# A nanobody against a bacterial nucleotide pyrophosphohydrolase

The site on this bacterial nucleotide pyrophosphohydrolase posed a mixed chemical problem. Its largely helical surface set hydrophobic side chains among many acidic ones, so a binder had to cover greasy patches without stranding carboxylates away from water or a polar partner.

Target sequence: MKITKEAFNDLIQIERNAQDEKWGEQRHSDEKWLAIILEELGETAEAVLEKNDEALLAEAVQVAAVLQNWVTSRDFFFKTETDNREPHQ

Starting nanobody: QVQLVESGGGLVQAGGSLRLSCGASGTTSGIYFVGWYRQASGKQRELVASIWGGQKLLYADSVKGRFTISRDNAKNTVYLQMNSLKPEDTAVYYCKANSKIRSRHYQYWGQGTQVTVSS

This is the structural model for those sequences.
């Protein structure tokens, strides 16, 4: 069975709605969001190794849902001019 | 634990219809997938219809427009309405549920019900 772009997007939105119902608005640091995503990627890798396609699709949806939540839960401050100063170490 | 029991299989002429039922009992928390699989003699078991997240319906190309999966939450029952049946639909049909609890995935299978479509 092929999963279309539209079907995958629908599954992500269903998961996002369920998360909001269960947990409400989530607020985390960037570091915490990244840790949550890494956990879900680990579960995705396990599904791949076990050749469990239902789990693989479920975990892929979870990863995408967490990424969407992270991006939409914070403000972005896009630069309008070049700043080539060296970053702090 | 989830226990699944299928019913509604039988013998039907080509062009006919059947409705399969899958009753669920036990602990149903964490279920993210319910699906109907079929296995024809000498073939691999294949997914034909599924419900994801209790809402999104997905079908194999071979059954699109002929089969409809649905759910009755009050009865803890999932149905497969099979219309315009063909001899190629002859198989044992299985209900499956998948759950995730604390990062662990679990699978539950029904016993299967025979569907035979005569020409």

All structures were computer models, and all effects on binding were predicted from them rather than measured. Numbering runs sequentially along each chain, not by an antibody scheme.

The nanobody initially placed CDR2 against target residues A7, D10, L11 and I14, while CDR3 faced the target's E40, E43, E54 and E59. Each step mutated the current lead, the best design up to that point. Mutated positions always belong to the binder.

## Step 1: K100L

K100, in CDR3, formed salt bridges with the target's E40, E43 and E59. The K100L variant's predicted affinity sank below that of the starting design, which remained the lead. Leucine only grazed E59, and binder S103 lost its hydrogen bond to E43. The acidic cluster probably needed the positive charge.

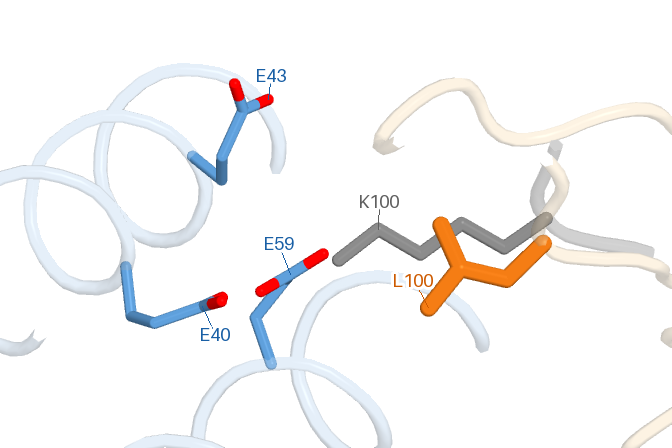
K100L near target E40, E43 and E59, with the old side chain gray, the new one orange and target residues blue. Throughout, dashed lines are the polar contacts of just the one model drawn; the description keeps to bonds found in a majority of the models.

## Step 2: G53L

G53, in CDR2, made only slight contact with target I14. The G53L interface was predicted to bind far better, and this variant became the current lead. Leucine packed against target L11 and I14, probably burying hydrophobic surface that glycine had left uncovered.

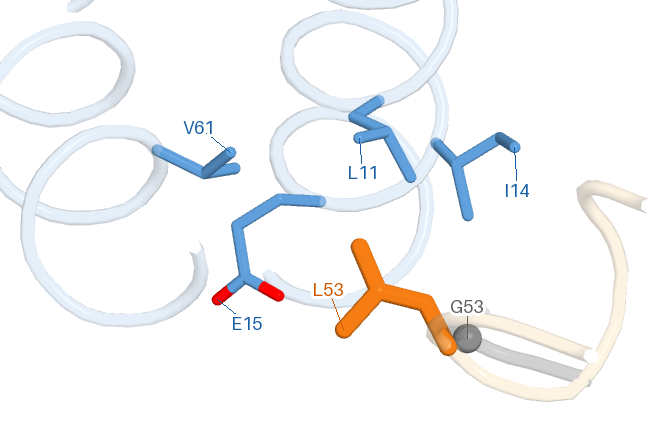
G53L with target L11, I14, E15 and V61.

## Step 3: Q55E, L58F and S103G

In CDR2, Q55 rested on target I14 and L58 brushed M1, I3 and A7; in CDR3, S103 hydrogen-bonded to E43. The binder bearing all three mutations was expected to stick about as well as the current lead, and was not kept.

E55 still rested on I14, and F58 packed against M1, I3 and A7. However, G103 gave up the hydrogen bond and binder L47 lost its packing on M1, so gains and losses may have cancelled.

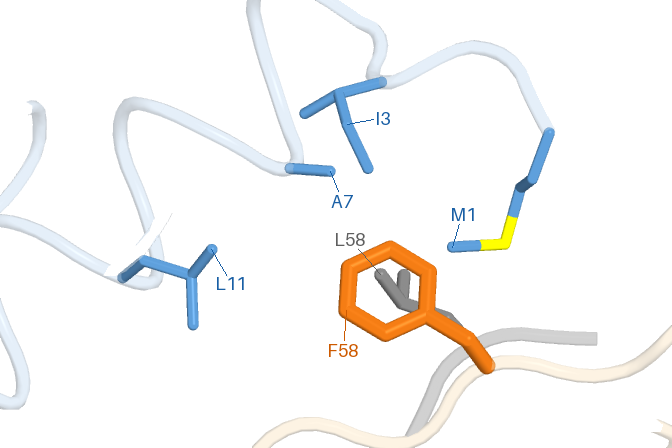
L58F with target M1, I3, A7 and L11.

## Step 4: Y32S and L53P

Y32, in CDR1, lay against target A58, while L53 covered L11 and I14. Predicted affinity after Y32S and L53P was sharply reduced. Serine made no lasting contact, proline only skimmed I14, and binder Q55 slipped off I14. Lost packing was the likely cause, though the mutations' shares could not be separated.

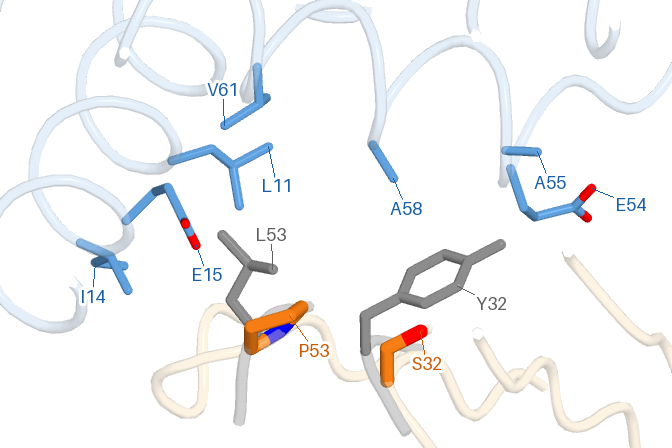
L53P and Y32S with target L11, I14, E15, E54, A55, A58 and V61.

## Step 5: S103T

S103 offered a hydrogen bond to target E43. The S103T variant's computed affinity stayed roughly level with the current lead, which was retained. Threonine packed on E43 instead, suggesting that the hydrogen bond was replaceable.

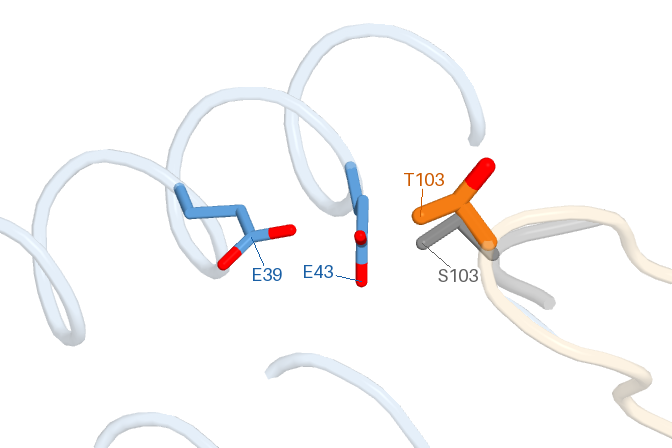
S103T with target E39 and E43.

## Step 6: Y32E, K96Y and S103N

Y32 packed on target A58, K96 in CDR3 formed a salt bridge with E54, and S103 bonded to E43. With these three mutations, the modelled interface bound worse.

Y96 hydrogen-bonded to E54, N103 to E39 and E43, and binder N98 to target N52, but E32 hardly reached A58. The new bonds may not have repaid the lost packing and salt bridge, or the added negative charge near an acidic surface.

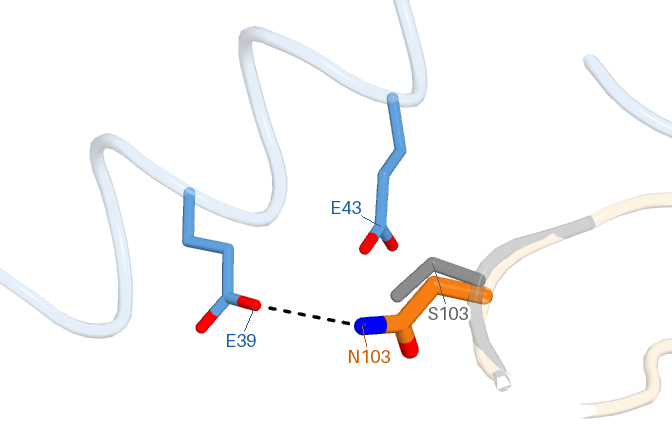
S103N with target E39 and E43.

## Step 7: W52R, Y59H and K100W

In CDR2, W52 packed on target L11, E54 and L57, and Y59 grazed M1; K100 paired with the acidic cluster. The binder bearing these mutations was predicted to stick far worse than the current lead. No reliable binding arrangement emerged, so contacts could not explain the result, although losing both an aromatic anchor and the lysine's charge was a plausible cause.

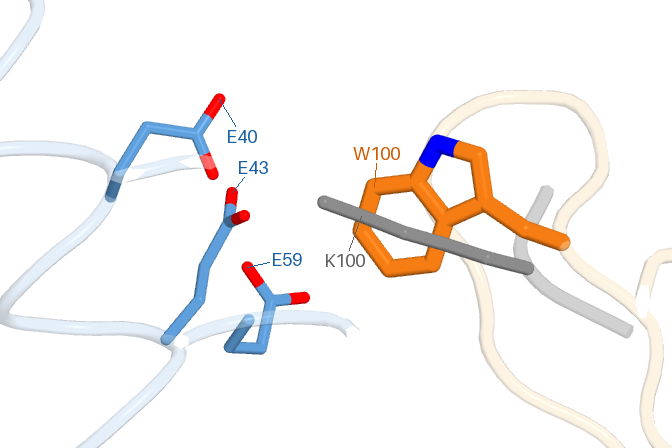
K100W near target E40, E43 and E59, with the variant superimposed on the earlier design's pose.

## Step 8: F33M and R102G

F33, in CDR1, packed on target E54, while R102, in CDR3, had no persistent target contact. Predicted affinity after F33M and R102G improved, making this the current lead.

M33 scarcely met E54, and G102 made no stable contact. Elsewhere, binder L58 settled onto M1, N98 switched from packing on E54 to hydrogen-bonding with it, and S103 lost its bond to E43. The benefit may have been indirect and could not be assigned to either mutation.

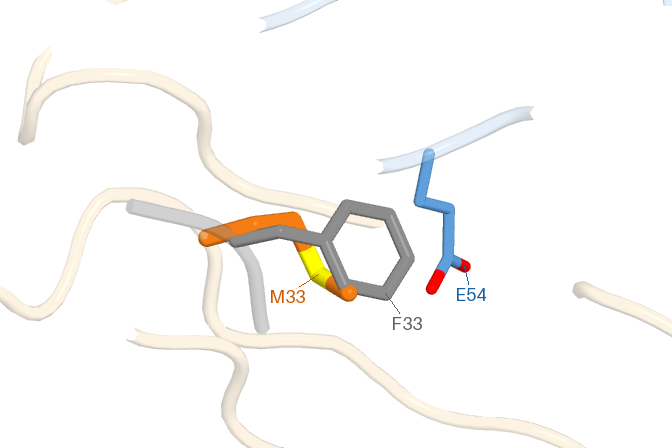
F33M with target E54.

## Step 9: Q55E, L58F and S103G

In the current lead, Q55 packed on target I14, L58 on M1 and S103 on E43. The triple variant's predicted affinity rose above the lead's, and all three mutations were carried forward.

F58 spread across M1, I3, A7 and L11, E55 stayed on I14, and G103 barely reached E43. Unlike in step 3, the ring packed on L11 and serine had no hydrogen bond to lose. Either difference might explain why the same mutations now helped.

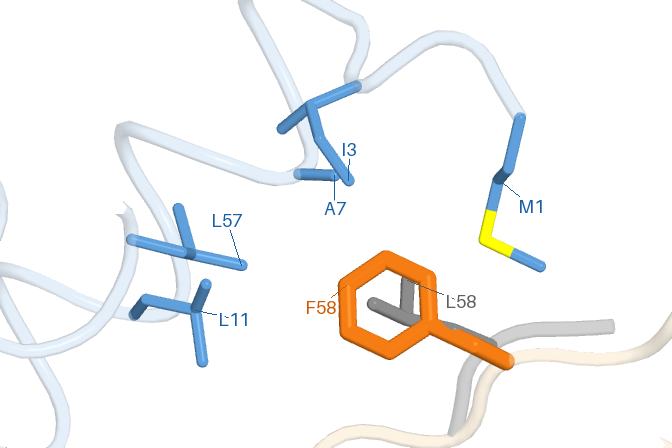
L58F with target M1, I3, A7, L11 and L57.

## Step 10: G103L

G103 lay just within reach of target E43. The G103L interface was computed to bind worse. Leucine packed on E39 and E43, but probably shielded their carboxylates from water without offering a polar partner. More contact did not mean a better prediction.

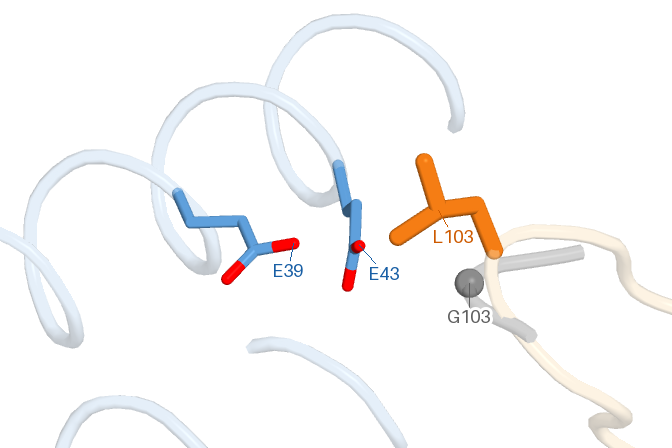
G103L with target E39 and E43.

## Step 11: Y32K, F58Y and H105N

Y32 rested on target A58, and F58 covered M1, I3, A7 and L11. H105, in CDR3, packed on A55 and E59 and hydrogen-bonded to E59. The binder bearing this trio was expected to stick far worse than the current lead. Its placement was too uncertain to interpret, leaving the responsible mutation unknown.

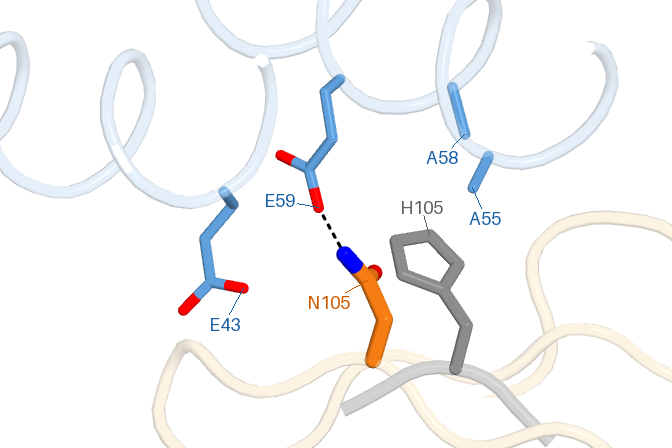
H105N with target E43, A55, A58 and E59.

## Step 12: Y32W, L53I and K100N

Y32 contacted target A58, L53 now packed on L11, I14 and E15, and K100 bridged E40, E43 and E59. Predicted affinity after these mutations fell steeply. Again there was no dependable pose to read. Removing the lysine's charge may have contributed, as in step 1, but was not isolated here.

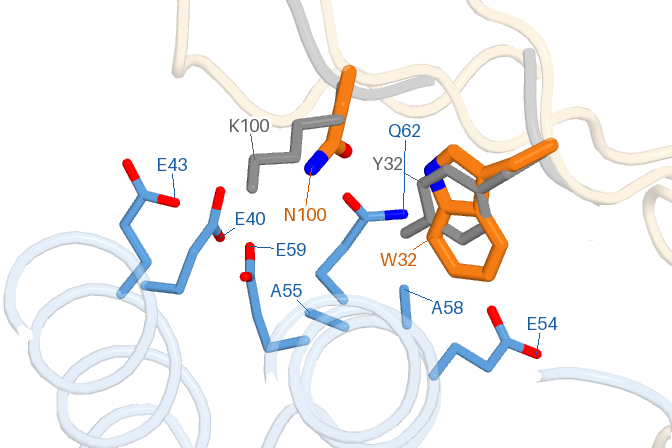
K100N and Y32W near target E40, E43, E54, A55, A58, E59 and Q62, with the variant superimposed on the earlier design's pose.

## Step 13: W52Y and K56G

W52 spanned target L11, E54, L57 and A58. K56, in CDR2, packed on A7, D10 and L11 and formed a salt bridge with D10. The double variant's predicted affinity sank far below the current lead's.

Y52 kept L11 and A58, reached V61 and hydrogen-bonded to E15, but left E54 and L57. G56 lost the salt bridge, and binder L53 and F58 lost some packing. Together, the mutations appeared to loosen CDR2's grip.

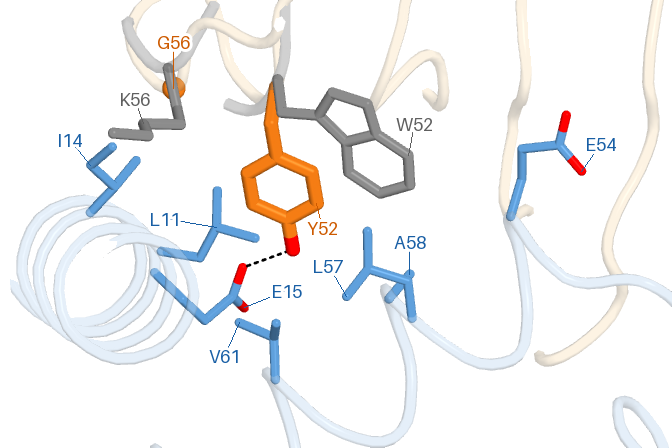
W52Y and K56G with target L11, I14, E15, E54, L57, A58 and V61.

## Step 14: W52M and N98R

W52 covered the same patch, and N98, in CDR3, hydrogen-bonded to target E54. With W52M and N98R, the modelled interface bound far worse. R98 gained a salt bridge with E54 and a hydrogen bond to target N52, but M52 held only L57 and A58. The new polar contacts probably could not make up for the missing ring.

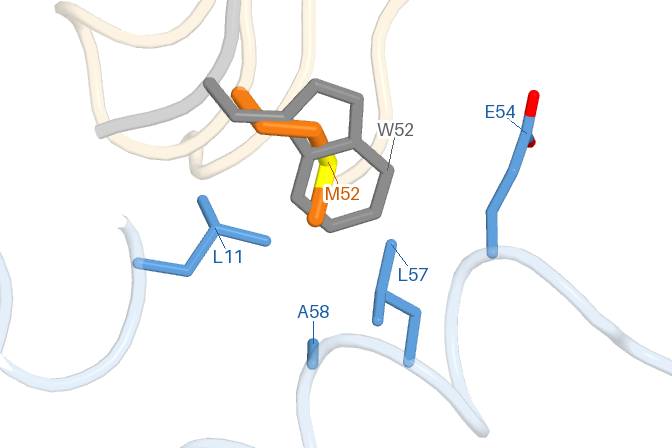
W52M with target L11, E54, L57 and A58.

## Step 15: L53V

L53 lay across target L11, I14 and E15. The binder bearing L53V was predicted to stick far worse than the current lead. Valine merely brushed I14, while binder W52 lost L11 and E55 lost I14. Hydrophobicity alone seemed insufficient: leucine's reach probably also helped seat its neighbors.

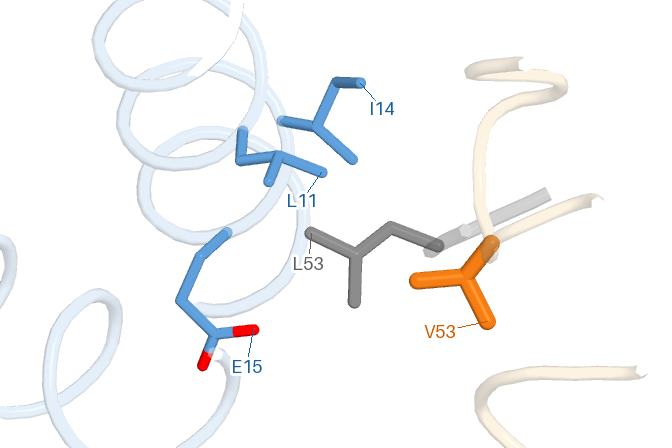
L53V with target L11, I14 and E15.

## Step 16: W52I

W52 linked target L11 with E54, L57 and A58. Predicted affinity after W52I was greatly reduced. Isoleucine retained only L11, and binder L53 and F58 lost contact with E15 and L11, respectively. This single mutation suggested that tryptophan's broad ring was needed to span the patch.

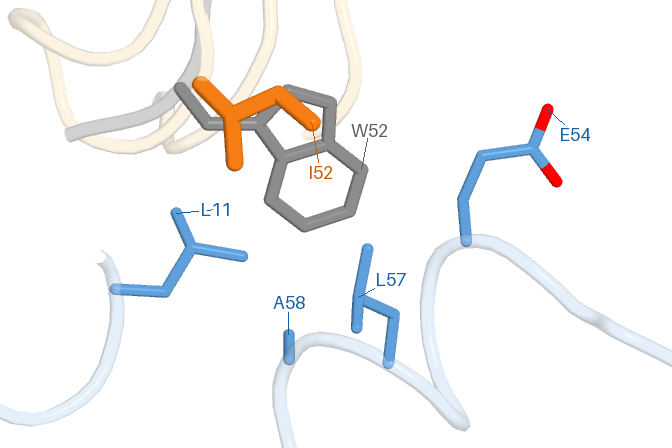
W52I with target L11, E54, L57 and A58.

## The final design and what the target wants

The best design came from step 9 and carried F33M, G53L, Q55E, L58F, R102G and S103G. It had a confidently modelled interface and was predicted to bind far better than the starting nanobody.

Final nanobody: QVQLVESGGGLVQAGGSLRLSCGASGTTSGIYMVGWYRQASGKQRELVASIWLGEKLFYADSVKGRFTISRDNAKNTVYLQMNSLKPEDTAVYYCKANSKIGGRHYQYWGQGTQVTVSS

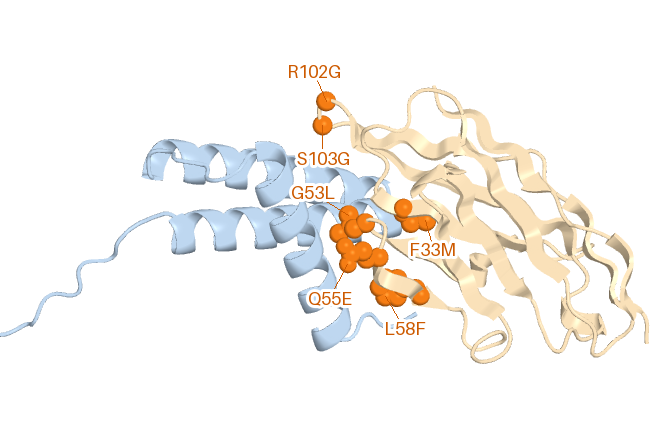
The final complex, with the target pale blue, the binder pale orange and side chains that differ from the start shown as orange spheres.

The predictions favored a hydrophobic CDR2 core with positive charges alongside. Single mutations gave the clearest support to tryptophan at binder position 52, spanning target L11 to A58; leucine at 53, covering L11 and I14; and lysine at 100, facing E40, E43 and E59.

Evidence elsewhere came from combined mutations. It favored phenylalanine at 58 over the target's N-terminal patch, tyrosine at 32 against A58, lysines at 56 and 96 paired with D10 and E54, and a hydrogen-bonding histidine at 105 beside E59. Binder Y37 and N98 also hydrogen-bonded to E54, though neither was tested alone.

The predictions argued against shrinking the side chains at 52 or 53, removing the charge at 100, or placing a bulky hydrophobe beside the glutamates at binder position 103, where small residues sufficed.